# A minibinder against Microbulbifer antibiotic biosynthesis monooxygenase

A tyrosine stands on a strand of the antibiotic biosynthesis monooxygenase from Microbulbifer, offering a ring for packing and a hydroxyl for hydrogen bonding. Around it lie neighbouring strands and a helical flank, the site addressed here by a minibinder of 84 residues.

Target sequence: MVHLFLRGNVKDFNAWYKVFTEFMPKLKQMGATTTSVYREINNHRDVTVIHEFASKEDAIKYVNNPEVQEVRNQAGVLAPPQVWYTEIQ

Starting binder: MKELRFIIKDKNGKEVLEAIVFKDGETPDELARRLFILYLLYLFNKGEPISDERRAEILENFKKVIKEVDLDKSEKQEITVQLQ

Here is the predicted structure of the unmutated complex.
Amino acid sequence: MVHLFLRGNVKDFNAWYKVFTEFMPKLKQMGATTTSVYREINNHRDVTVIHEFASKEDAIKYVNNPEVQEVRNQAGVLAPPQVWYTEIQ
Amino acid sequence: MKELRFIIKDKNGKEVLEAIVFKDGETPDELARRLFILYLLYLFNKGEPISDERRAEILENFKKVIKEVDLDKSEKQEITVQLQ
């Protein structure tokens, strides 16, 4: 089990959230078994997304998928997000 | 799939985390553990270590709060977790 942690800045949280939630069924098809979103309390443009994947390979494929990268652009993600792959022992 | 917005307050009542969790078939205990992991990741990003004893207390706080909530009440809910 791998946790994919994506942190980035968005142009507008509500606009981002709408695009993100509309894309979530595709995320599940790509192997994201869970999804959680948190944002900084004092800066709603500083958003973190956490997914679970069965493997790191699946998480890497998701992160580098051109359709996902395009959805991030459409959603107003301002720069490539910071990415972490973590394992819970 | 339920949209659950959690507002987490530290022991002093300060809001420290707002997490939106998309629940799909999890038991209350599974959801509590998921929130616990989100909070630990938050603490790790802030560089705030916590003892194993404190971790156990926080997990029990999440379990107690989640157990008292009707998770199927609506498609969207907001739940406050006051850590002790």

The structures and effects on binding come from a prediction model, so they are presumably sensible estimates, not measurements. Each round makes one or two replacements in the template, the best binder design so far.

Round 1. D24Q, in a binder loop, leaves the ranking about level. The aspartate forms a salt bridge with target K28, whereas the neutral glutamine hydrogen bonds to the backbone of target T34. One polar contact may compensate for the other, and the template keeps D24.

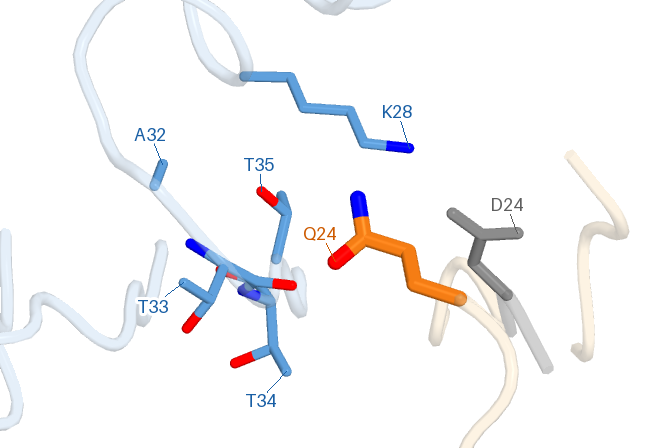
D24Q beside target K28 and T34, with the old side chain gray, the new one orange and target residues blue. Throughout, dashed lines are the polar contacts of just the one model drawn; some don't hold up in repeat predictions, and the text doesn't count them.

Round 2. E3L, in the binder's first strand, gives a poorer predicted binder. The glutamate lies against target Y17 and hydrogen bonds to it. Leucine's side chain cannot make that bond, a plausible cost, although the model places the variant too uncertainly to confirm this.

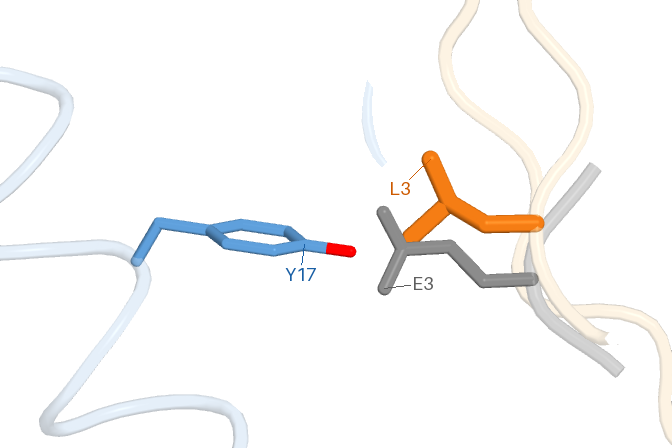
E3L beside target Y17.

Round 3. E3L together with E18A also ranks worse. E18, in the binder's second strand, holds target R39 through both a backbone hydrogen bond and a salt bridge, and alanine lacks the charge for the latter. No reliable pose emerges, and since E3L is harmful alone, the share of E18A is unknown.

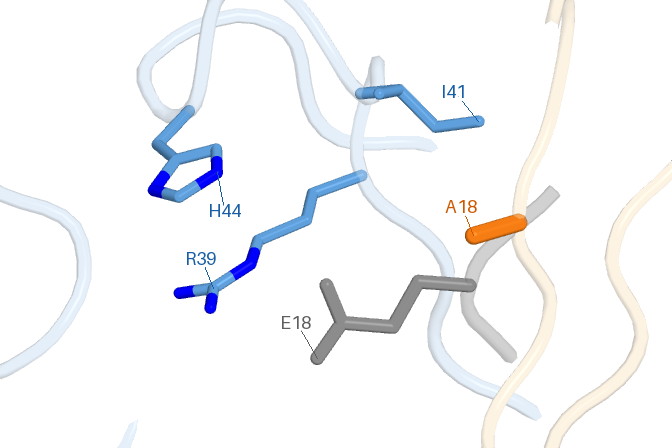
E18A near target R39, I41 and H44.

Round 4. With F22M, the design is less likely to bind, by the model. F22 pairs its backbone with target T35, while its ring lies among target Y17, T21, M24 and T35. The variant has no dependable placement, but flexible methionine probably fills this space less well than a broad, rigid ring.

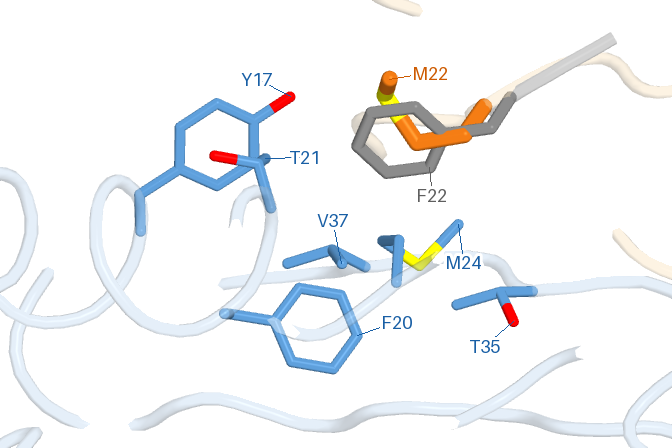
F22M among target Y17, T21, M24 and T35.

Round 5. D24E ranks better and enters the template. Glutamate keeps the salt bridge to target K28 and also rests against target T34, so its extra methylene may add useful reach without sacrificing charge. Elsewhere, binder M1 gains contact with target K28, and binder Y42 with the strand tyrosine, target Y38.

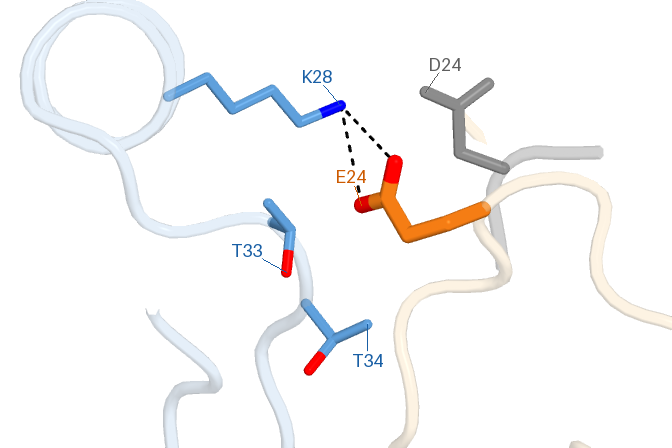
D24E beside target K28, T33 and T34.

Round 6. V21I and L38I make a far better predicted binder, and both are carried forward. Binder position 21, in the second strand, only grazes target T35 and S36 before and after. In the binder's first helix, L38 meets target S36, Y38 and I50, whereas I38 keeps only Y38, and neighbouring binder I37 gains target H3. These contacts do not explain so large a gain, and neither replacement can be credited alone.

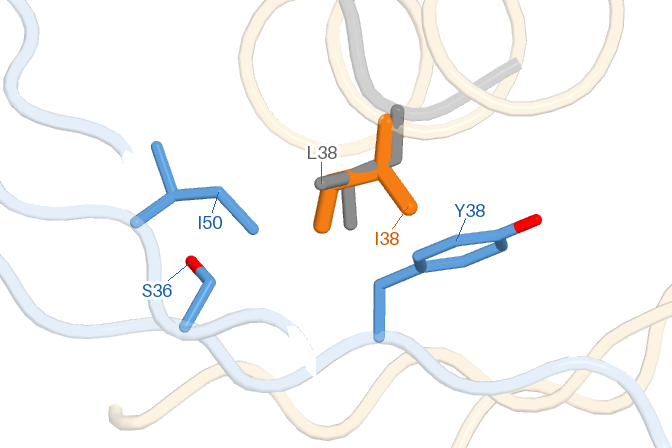
L38I facing target S36, Y38 and I50.

Round 7. I20Y with I21S ranks far worse. The tyrosine retains the packing against target Y17 and the backbone bond to V37, and adds packing with target F13 and V37, while serine just brushes target T35. Binder E24, however, loses target K28 and T34, with binder K23 now engaging T34. The larger ring may shift the strand, or serine may support it less well than a branched hydrophobic residue.

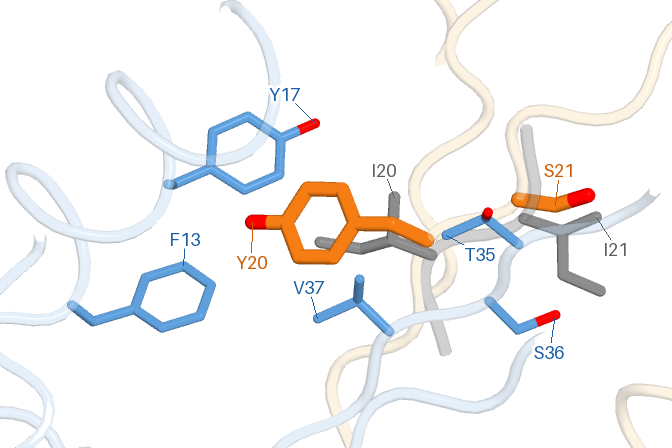
I20Y and I21S near target F13, Y17, T35 and V37.

Round 8. Y42N and K46R, both in the binder's first helix, yield a poorer predicted binder. The small asparagine scarcely reaches target Y38, where the tyrosine packs. Arginine preserves the lysine's charge but not its salt bridge to target E40. The backbone bond between binder E18 and target R39 also disappears, and any of these losses could contribute.

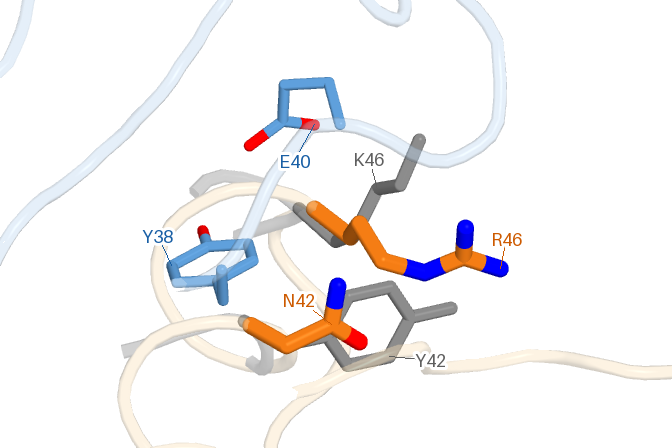
Y42N and K46R beside target Y38 and E40.

Round 9. The model finds F22V with L41M far less likely to bind. Valine keeps the backbone bond to target T35 but packs only against target M24. Methionine retains the leucine's contact with target F5 and gives up target Y38 and T48. Loss of the ring is a likely cause, in keeping with round 4, although L41M may add to it.

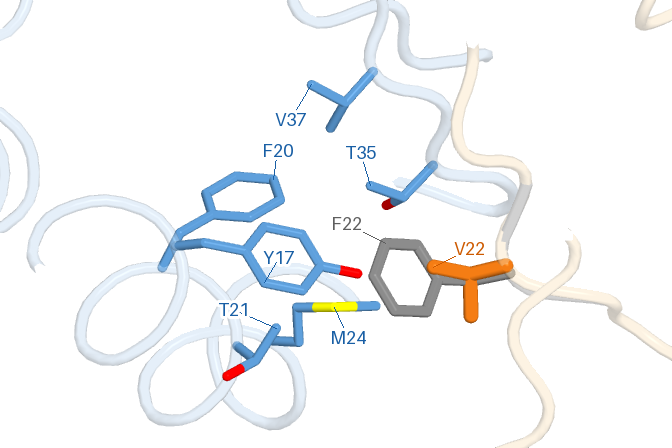
F22V among target Y17, T21, M24 and T35.

Round 10. V16L with I38V ranks about the same, so the template stands. Either residue at binder position 16, in the second strand, merely skims target E40 and I41. V38 still meets target Y38, suggesting that a smaller side chain suffices there, although binder L41 loses target F5.

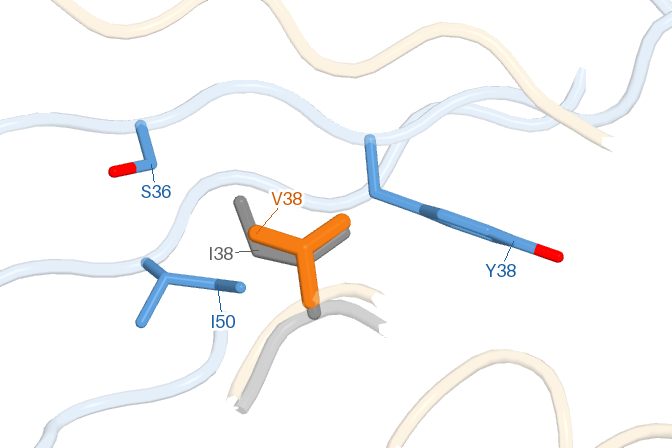
I38V facing target S36, Y38 and I50.

Round 11. Pairing V16L with E75D again makes little difference, and neither is kept. The leucine has only a glancing contact with target I41. Binder position 75 lies in a loop with no lasting target contact as either acid, which fits the level outcome.

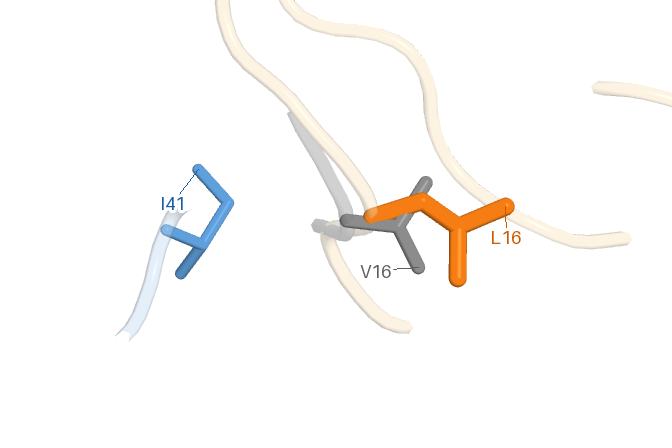
V16L beside target I41.

Round 12. V16F and L41G produce a better predicted binder, which becomes the template. F16 forms a backbone hydrogen bond with target I41, extending the pairing between the chains. Glycine surrenders the leucine's packing against target F5, Y38 and T48, but its backbone hydrogen bonds to Y38. Binder I38 now reaches target S36 and I50, and binder R33 bonds to the backbone of target Q89. Removing bulk may let the helix settle closer, though the two replacements are not separated.

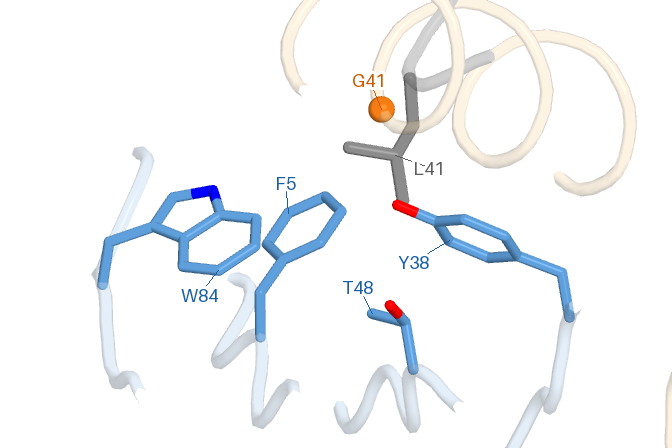
L41G near target F5, Y38, T48 and W84.

Round 13. M1W with F22L ranks far worse. In the template, binder M1 and F22 both lean on target M24, and the variant cannot be placed with confidence. Leucine may fail to cover the ring's surface, as suspected for methionine and valine, but the bulky terminal tryptophan could also interfere.

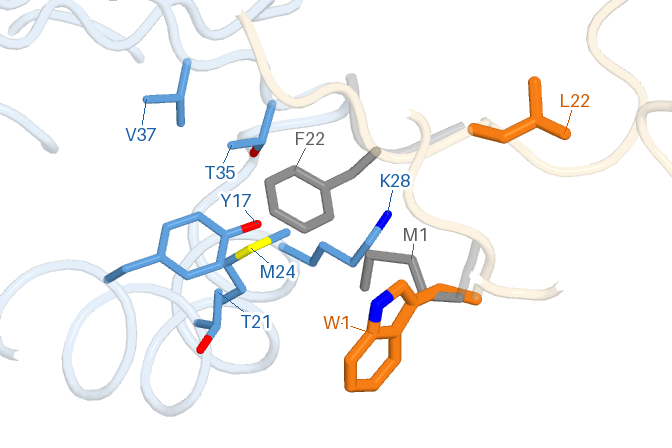
F22L and M1W, laid onto the earlier design's pose, near target Y17, T21, M24 and K28.

Round 14. F16K with L17M gives a far poorer predicted binder. The backbone bond from binder position 16 to target I41 is lost, and methionine keeps the leucine's contact with target Y38 but not R39. Binder G41 and Y42 also lose their backbone bonds to target Y38, suggesting that a disturbance in the strand spreads to the helix.

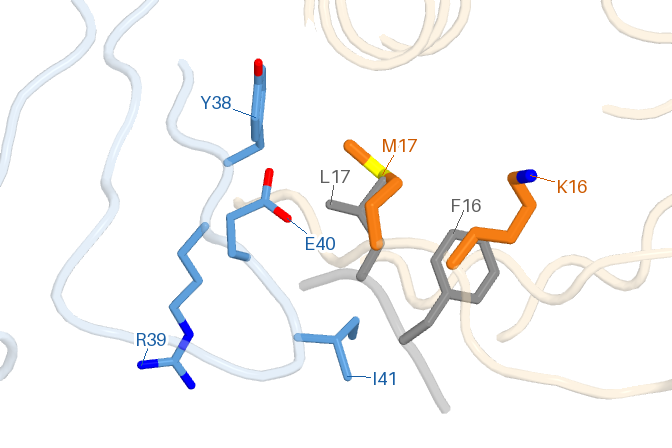
L17M and F16K along target Y38, R39, E40 and I41.

Round 15. E15P with F16L ranks level with the template and is not adopted. The loop proline packs against target I41, which the glutamate hardly reaches. Leucine preserves the backbone bond to that same residue, so this bond does not appear to require an aromatic side chain.

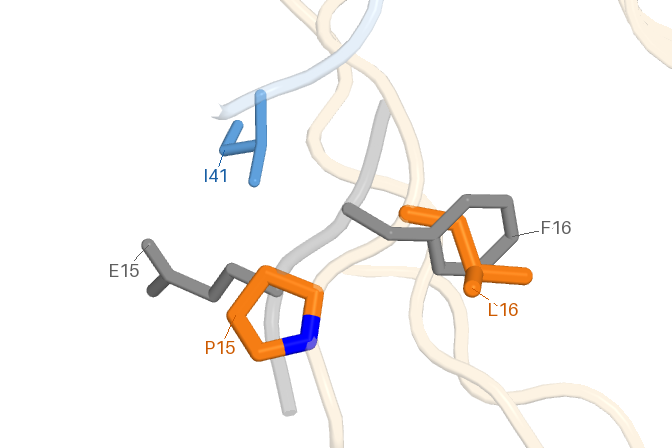
F16L and E15P beside target I41.

Round 16. F16L with I38A is about as likely to bind, by the model, and the template is unchanged. L16 again bonds to the backbone of target I41. Alanine loses target S36 and I50 but still meets Y38, implying that bulk at binder position 38 is dispensable in this setting.

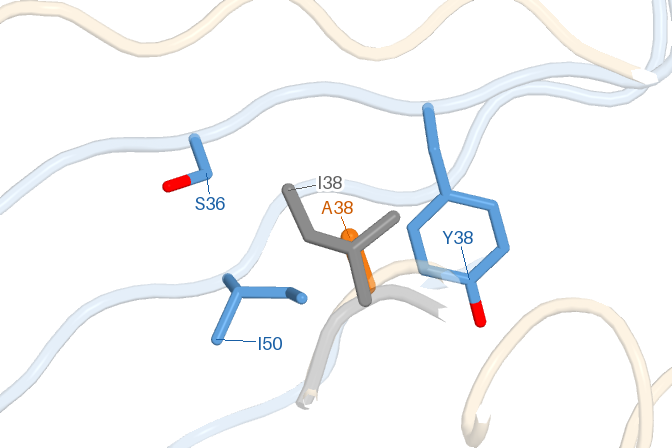
I38A facing target S36, Y38 and I50.

The best design overall is the template from round 12. It carries V16F, V21I, D24E, L38I and L41G, ranks far better than the start and has a confidently predicted interface.

Final binder: MKELRFIIKDKNGKEFLEAIIFKEGETPDELARRLFIIYLGYLFNKGEPISDERRAEILENFKKVIKEVDLDKSEKQEITVQLQ

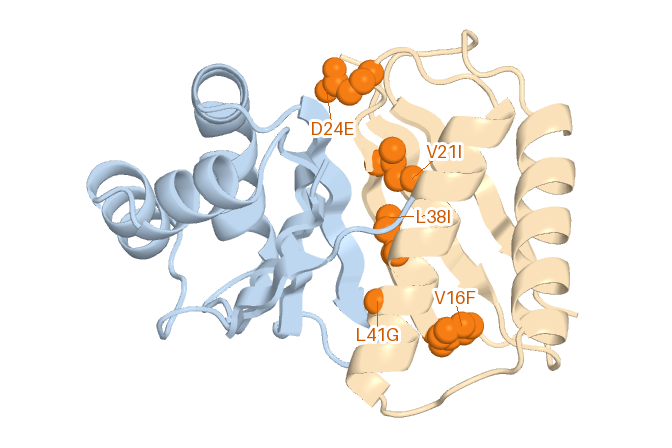
The final complex, with the target pale blue, the binder pale orange and side chains that differ from the start as orange spheres.

The predictions favor a binder strand whose positions 16, 18, 20 and 22 pair with the backbone of target I41, R39, V37 and T35. Against the target's helical flank, they favor phenylalanine at binder position 22, glutamate at 3 for target Y17, and glutamate at 24 for target K28 and T34. The strand does best with phenylalanine or leucine at 16, leucine at 17 and isoleucines at 20 and 21, although this evidence comes from paired replacements.

The favored binder helix surrounds target Y38, using an aliphatic residue at 38 that can be small, glycine at 41 and tyrosine at 42, while lysine at 46 pairs with target E40. The predictions argue most directly against removing the binder's ring at 22 or putting leucine at 3. They also disfavor the pairs that bring lysine to 16, serine to 21 or asparagine to 42, even where new contacts appear.